Q: The target is a bacterial thioredoxin-like fold domain-containing protein.

Target sequence: MKILVFSKKDISVIEENYLKDFYDTLQRDNYEVVPVDTEEVDGIAKAEIYDIYSTPSVVVTTNDGTFIQGWKGEIPPLSEVKYYLLT

Starting antibody Fv: VH: QVQLQQSGPGLVKPSQTLSLTCGISGDSISKNFTRWNWLRQSPSRGLEWLGRTLYQVSWKNDYAVSMKSRITINPDTSRNQFSLQLNSVTPEDTAVYYCARIYFMSEDVYGRGIDVWGRGTLVTVSS VL: QSVLTQPPSASGTPGQRVTISCSGSSSNIRSFLVNWYQQVPGKPPKLLIYYNSYRPSGVSDRFSGSKSGTSASLAISGLQSEDEADYYCEAFDISRPGRVFGGGTKLTVL

The two are predicted to dock like this:
Amino acid sequence: MKILVFSKKDISVIEENYLKDFYDTLQRDNYEVVPVDTEEVDGIAKAEIYDIYSTPSVVVTTNDGTFIQGWKGEIPPLSEVKYYLLT
Amino acid sequence: QVQLQQSGPGLVKPSQTLSLTCGISGDSISKNFTRWNWLRQSPSRGLEWLGRTLYQVSWKNDYAVSMKSRITINPDTSRNQFSLQLNSVTPEDTAVYYCARIYFMSEDVYGRGIDVWGRGTLVTVSS
Amino acid sequence: QSVLTQPPSASGTPGQRVTISCSGSSSNIRSFLVNWYQQVPGKPPKLLIYYNSYRPSGVSDRFSGSKSGTSASLAISGLQSEDEADYYCEAFDISRPGRVFGGGTKLTVL
């Protein structure tokens, strides 16, 4: 299971704090968290795969990248993300 | 090889419904990382994206805002095809209509745009 | 009016380099990836360049793409008679939302 976190370099302090807490908690639990910079070509391409057109956004995938669940334009509560990681 | 076979009438009267079908060979309509699109091309409007269908946990459809009130795209998994219905047509809907594939996941870097196109169907809207 | 602006025509002689511009905005080209299509008369468009600058297998390295700010450019080096076609740029536009195209550029090889 992978957790893709889509963001820009220029984000608000509030968004930055949410992302730091999100990363720290998921990484502590040994989940593969993949930061995706939507200002870089590779990040834009990855966002297009999952129809991500706003940031911040979160997508949970299988290890081969198959879509499981997405939250577009928001960072969801960790409990919502973890629900899809337990399957 | 993936091929798209279009079918449907070439002449439609104003106020009627334009109806086209796109058959898929060499690929599955529910294939992962794949988008099934309709587009059209006319001298007055050029190339226009009309909408798409895809399978991602469930079937999802997206339509151009200008078309949302008149357009329906339907996947048919049993026939491995998808259709276009455009209601209440006018002469401004006269165009060559294309079905097309976007595929994202390829080992050889292919499929990062509209990589497979149908041959096109000229639809004339005339009284 | 097409959302992306291309010159309606371009020309060159065999062996020359020709560039085709595609002008957009912050809602499309600045923020999203640009694709290019070649269309020979009587045929559907064919993908030529994707993700600003990448070529599909089977596309000559004489074709190159680039993007800067709100504009994109297609370059054709070593111009050949079979390059005579219509060329279209395309990008996602968040303000619609949806995919948008340039008006096309007719390339003539003199």

All structures and binding outcomes here are computed, not measured.

With each chain numbered sequentially, take VH F104M in CDR-H3. Phe104 rests against Glu48 and Ile49 in a target helix. What happens?

A: The change is predicted to be neutral, and the starting design remains the running best. Methionine reaches the same residues, suggesting that this spot accepts a flexible hydrophobic chain as readily as a ring.

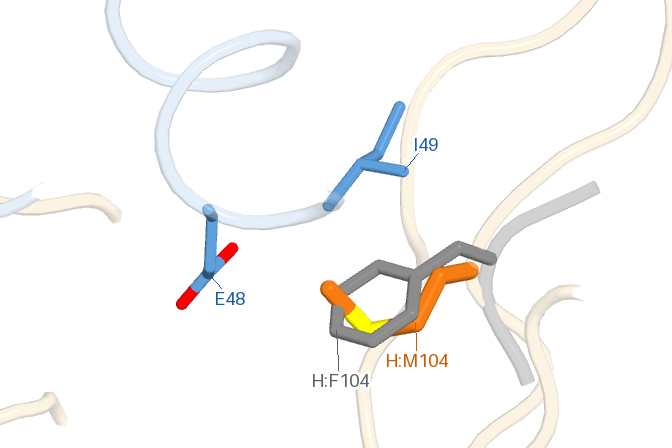
VH F104M beside Glu48 and Ile49, with the old side chain gray, the new one orange and target residues blue. Throughout, dashed lines are the polar contacts of just the one model drawn; only those that persist from model to model count as bonds in the text.

Q: What about VH R35K+F104M+S106P? Alongside the Phe104 contacts, Arg35 in CDR-H1 forms a salt bridge with target Asp51 and a hydrogen bond to the Ile49 backbone, while Ser106 in CDR-H3 has no lasting contact.

A: The modelled interface improves, and this candidate becomes the running best. Lys35 keeps the salt bridge but bonds to the target's Glu48 backbone instead. Met104 also reaches target Ala45, and Pro106 meets Ile49. Elsewhere, VL Tyr51 loses its hydrogen bond to target Glu48, and VH Asp62 comes near the like-charged Asp51. Added nonpolar contact with the helix may outweigh those costs, though this candidate cannot apportion the credit.

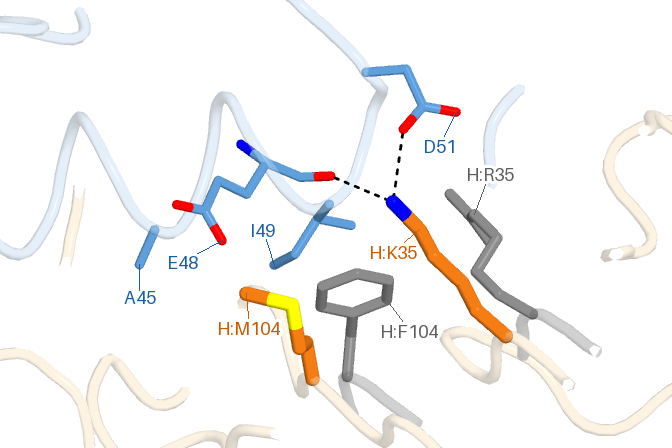
VH R35K and F104M with target Ala45, Glu48, Ile49 and Asp51.

Q: In CDR-L3, VL Phe92 lies against Tyr53 in a target loop. How does F92D fare?

A: It scores far below the running best, and no reliable bound arrangement emerges. Aspartate removes a large hydrophobic surface and brings negative charge toward an acidic part of the target, either of which could be costly.

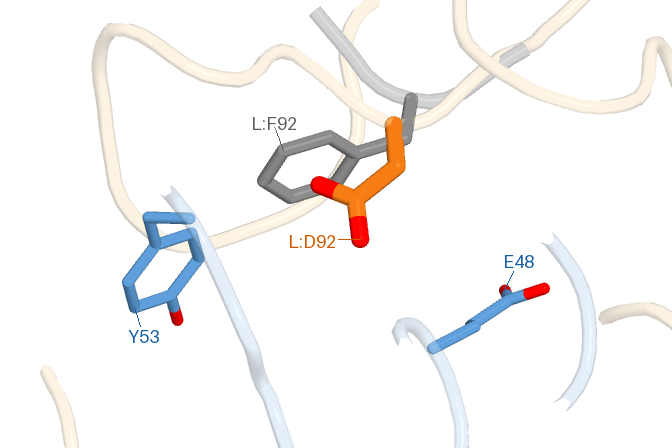
VL F92D with target Glu48 and Tyr53.

Q: And VL F32V+N52D+F92L? Phe32 in CDR-L1 grazes target Ile44 and Glu48, Asn52 in CDR-L2 grazes Val41, and Phe92 contacts Tyr53.

A: Predicted affinity holds about level, so the changes are not kept. Val32 and Asp52 make no persistent contact, and Leu92 leans on target Glu48. VL Pro97 replaces Ile94 against target Tyr53, and VL Tyr51 regains its bond to Glu48. The gains and losses plausibly cancel.

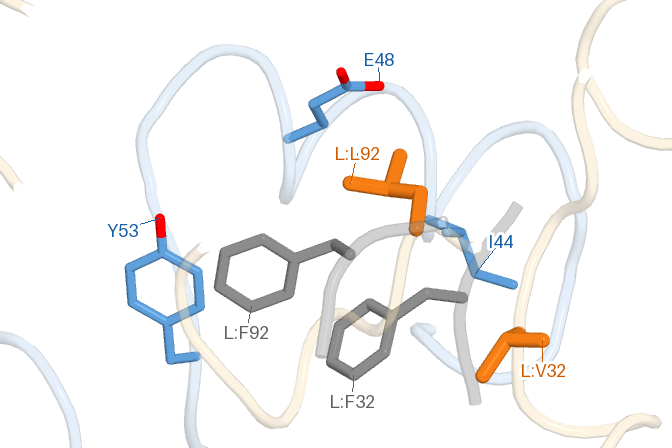
VL F92L and F32V with target Ile44, Glu48 and Tyr53.

Q: VL Ile94, in CDR-L3, also sits against target Tyr53. What does I94Y do?

A: The modelled interface deteriorates sharply, and the change is dropped. The new tyrosine only brushes Tyr53. Aromatic rings can stack well, but this loop position may lack room for one.

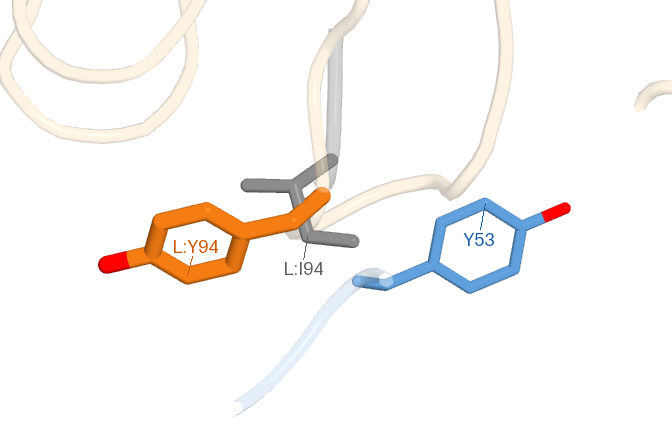
VL I94Y with target Tyr53.

Q: What if VL F92M puts methionine where the phenylalanine meets target Tyr53?

A: Predicted affinity falls steeply, with no dependable binding geometry, so Phe92 stays. Hydrophobicity alone appears insufficient here. A slender, flexible chain may not fill the space as a ring or the branched leucine does.

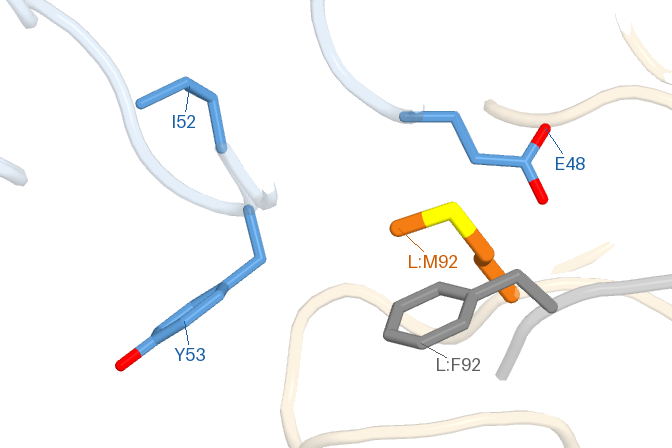
VL F92M with target Glu48, Ile52 and Tyr53.

Q: VH Arg112 in CDR-H3 has no regular contact with the target. What comes of R112G?

A: It is predicted to improve binding and joins the running best. Glycine makes no contact either, so the contacts do not explain the gain. An effect on the loop's shape is possible.

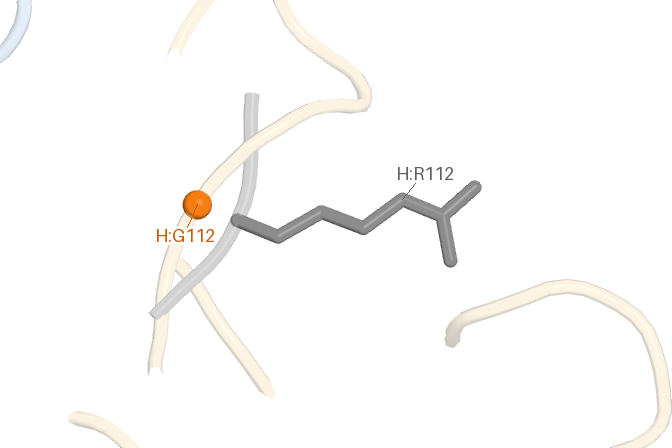
VH R112G, with no target residue close enough to be drawn.

Q: VH P106S restores the original serine where proline now touches target Ile49. How does that compare?

A: It scores below the running best, so proline stays. Serine hydrogen-bonds to the target's Asp64 backbone, and VH Phe33 regains contact with Ile49. However, position 106 no longer covers Ile49, and VL Arg99 loses its salt bridge to target Glu48. This reversal isolates proline's value, which probably comes from its nonpolar ring and its stiffening of the loop.

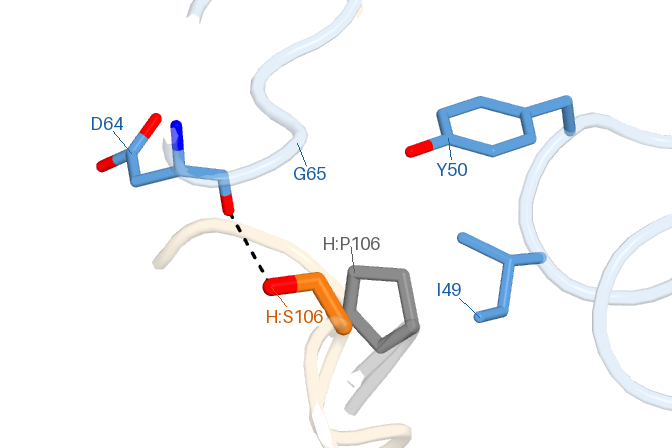
VH P106S with target Ile49, Tyr50, Asp64 and Gly65.

Q: Next door, VH Met105 makes only glancing contact with target Ile49. What about M105N?

A: Predicted affinity rises, and Asn105 is carried forward. It is just as marginal against Ile49, but VH Pro106 now reaches target Tyr50 as well. The benefit may be indirect, with a smaller polar residue letting its neighbour settle against the helix.

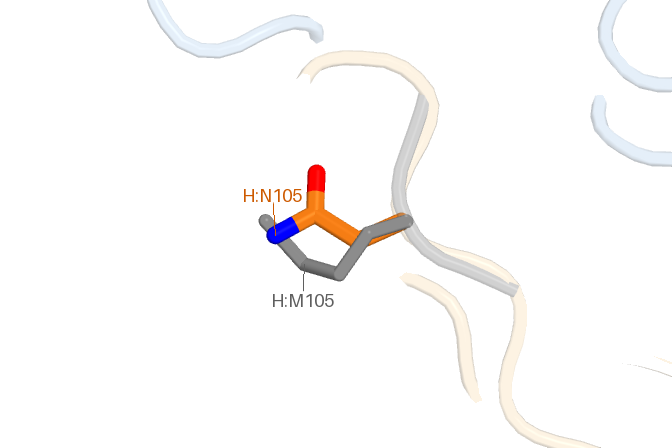
VH M105N, with no target residue near enough to show.

Q: How does VL F92A do, trimming the ring that contacts target Tyr53 to a methyl group?

A: It is predicted to impair binding and is set aside. Alanine keeps no consistent contact, and VH Pro106 loses target Tyr50. Side-chain bulk probably supports the interface here, although the contacts do not explain why alanine costs less than methionine did in an earlier background.

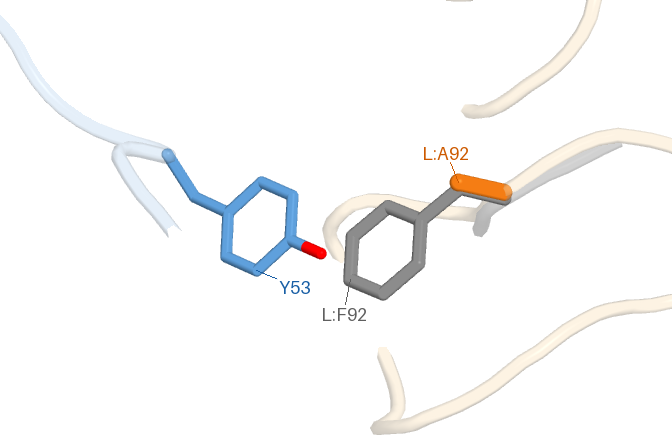
VL F92A with target Tyr53.

Q: VH Asp108 in CDR-H3 does not consistently touch the target. What is the result of D108F?

A: The candidate scores about level with the running best and is not adopted. Phenylalanine finds no partner either, so its hydrophobic surface seems to go unused. The VH Pro106 contact with target Tyr50 and the VL Leu33 backbone bond to target Glu48 both disappear without a clear penalty.

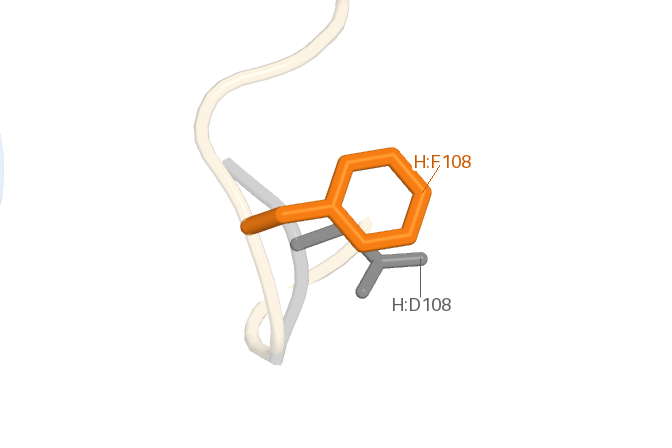
VH D108F, with no target residue within drawing range.

Q: In CDR-H2, VH Gln56 rests on Phe67 in a target loop. What does Q56R bring?

A: The change is predicted to be neutral, so glutamine stays. Arginine keeps Phe67 and adds contact with target Tyr50, a hydrogen bond to the Ile49 backbone and a salt bridge to Asp51. VH Asp62 also no longer sits close to Asp51. That acid already pairs with VH Lys35 and Arg52, so another positive partner may add too little to repay the cost of shedding water and fixing a long side chain.

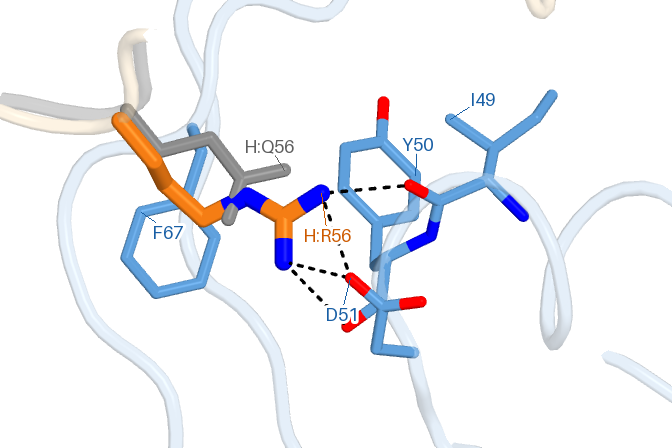
VH Q56R with target Ile49, Tyr50, Asp51 and Phe67.

Q: VL Tyr51 in CDR-L2 lies against target Val41 and Ala45. What if Y51F removes its hydroxyl?

A: Predicted affinity is essentially unchanged, and tyrosine is retained. Phenylalanine keeps Ala45 but loses Val41. The hydroxyl appears dispensable, consistent with its hydrogen bond to target Glu48 already being absent in the running best.

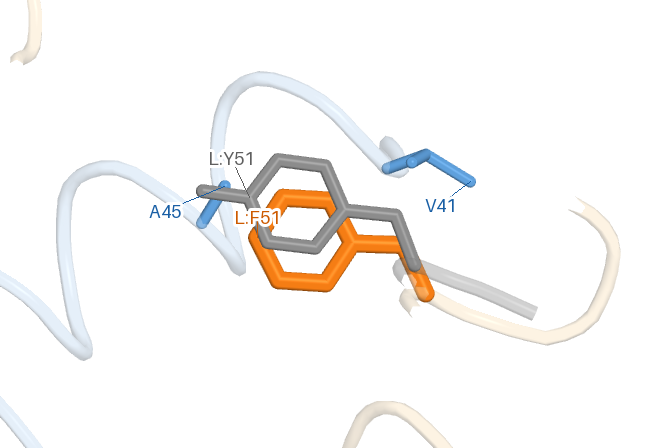
VL Y51F with target Val41 and Ala45.

Q: VL I94G removes the isoleucine side chain that touches target Tyr53. How does it fare?

A: The change is predicted to be beneficial and enters the running best. Glycine has no stable target contact, so direct contacts do not account for the gain. Together with the tyrosine result, this suggests that CDR-L3 benefits from space or backbone freedom here.

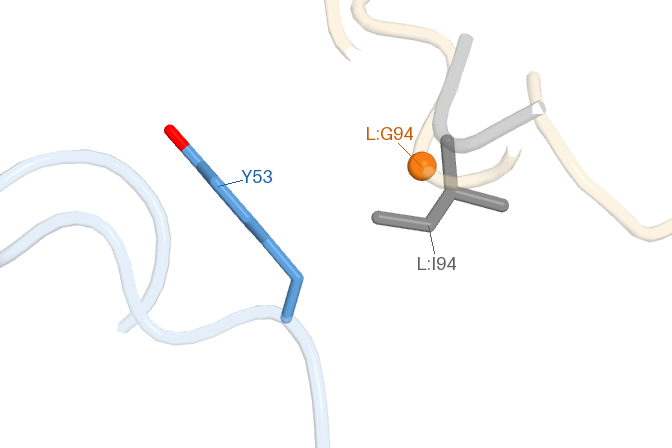
VL I94G with target Tyr53.

Q: What about VL F92L on its own, with Phe92 still against target Tyr53?

A: It scores roughly the same as the running best, which keeps phenylalanine. Leucine touches both Tyr53 and Glu48 of the target. VH Met104 gains contact with Glu48, while VL Arg99 loses its salt bridge there. A bulky, branched side chain seems able to stand in for the ring, unlike aspartate, methionine or alanine.

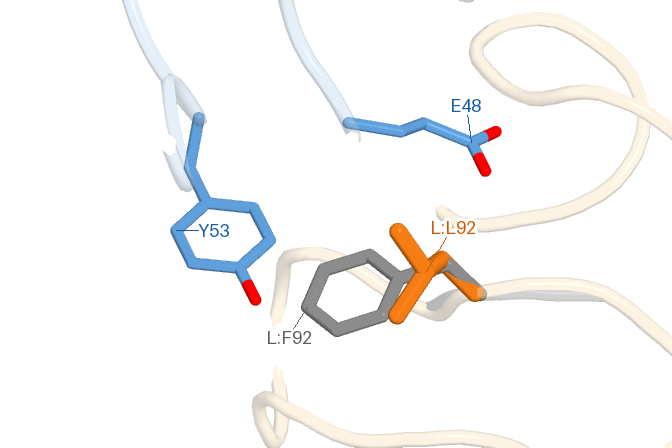
VL F92L with target Glu48 and Tyr53.

Q: VL Leu33 in CDR-L1 nestles against target Val41, Ile44, Ala45 and Glu48, and its backbone hydrogen-bonds to Glu48. What happens with L33Y?

A: The change is predicted to be strongly deleterious, so leucine stays. Tyrosine contacts Ile44 and Glu48 and hydrogen-bonds to the latter, but loses Val41 and Ala45. VH Pro106 also loses target Tyr50, and VL Phe32 loses Glu48. New contacts from VH Gln56 and Met104 do not compensate. The long ring probably fits poorly on a helical patch that leucine covers snugly.

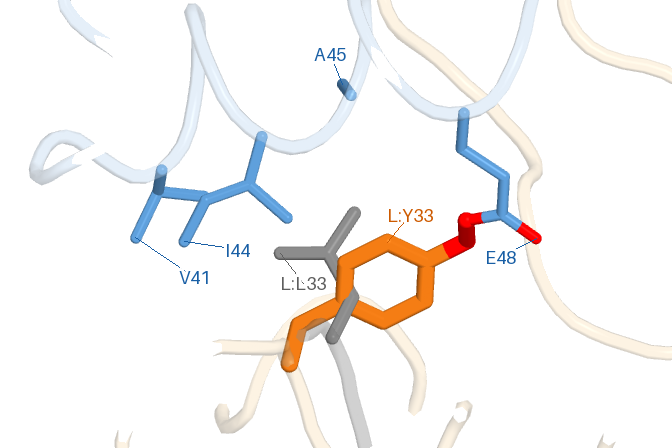
VL L33Y with target Val41, Ile44, Ala45 and Glu48.

Q: VH Asn32 in CDR-H1 touches Thr66 in a target loop and hydrogen-bonds to it. What does N32M do?

A: Predicted affinity falls, and the change is discarded. Methionine still touches Thr66, and VH Met104 gains target Glu48, but the hydrogen bond is gone. This threonine likely needs a polar partner more than extra hydrophobic surface.

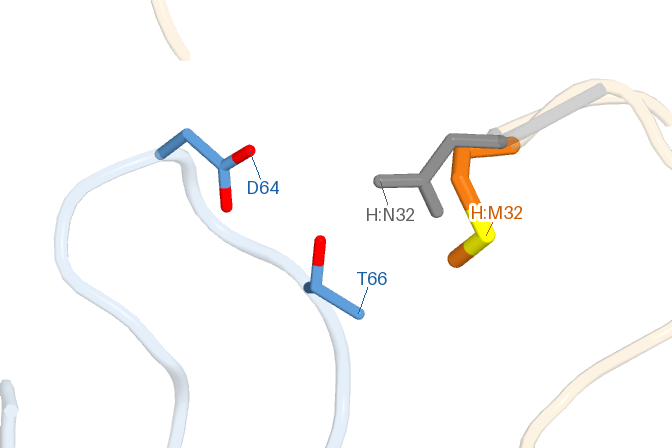
VH N32M with target Asp64 and Thr66.

Q: Which design is best overall?

A: It carries VH R35K+F104M+M105N+S106P+R112G and VL I94G. It scores far above the starting design, and its interface is predicted with confidence.

Final sequence: VH: QVQLQQSGPGLVKPSQTLSLTCGISGDSISKNFTKWNWLRQSPSRGLEWLGRTLYQVSWKNDYAVSMKSRITINPDTSRNQFSLQLNSVTPEDTAVYYCARIYMNPEDVYGGGIDVWGRGTLVTVSS VL: QSVLTQPPSASGTPGQRVTISCSGSSSNIRSFLVNWYQQVPGKPPKLLIYYNSYRPSGVSDRFSGSKSGTSASLAISGLQSEDEADYYCEAFDGSRPGRVFGGGTKLTVL

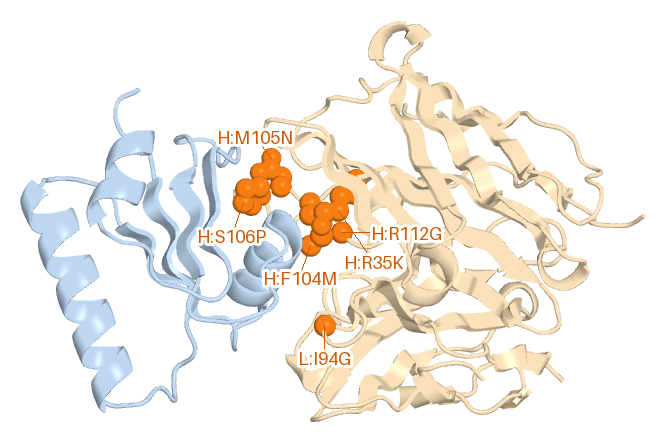
The final complex, with the target pale blue, the binder pale orange and side chains that differ from the start as orange spheres.

Q: What does this target want from a binder?

A: The predictions favor closely fitting nonpolar side chains along the target's helical surface. VL Leu33 covers Val41, Ile44 and Ala45, with an aromatic ring at VL 51 beside Ala45. VH 104 takes methionine or phenylalanine against Ile49, and VH Pro106 lies over Ile49, Tyr50 and Gly65. Target Tyr53 is best served by phenylalanine or leucine at VL 92, with VL Phe32 and Pro97 alongside and glycine at VL 94.

The favored design meets the target's charges with opposite ones: VH Lys35 and Arg52 at Asp51, VL Arg99 at Glu48, and VH Glu107 at Lys2. It also keeps a hydrogen bond from VH Asn32 to target Thr66, while VH Phe33 and Gln56 cover the loop from Gly65 to Phe67. Asparagine at VH 105 and glycine at VH 112 are favored too, probably through loop shape.

The predictions argue against tyrosine at VL 33 or 94, aspartate, methionine or alanine at VL 92, serine at VH 106 and methionine at VH 32. Another positive charge at target Asp51, or a ring at VH 108, brings no predicted gain.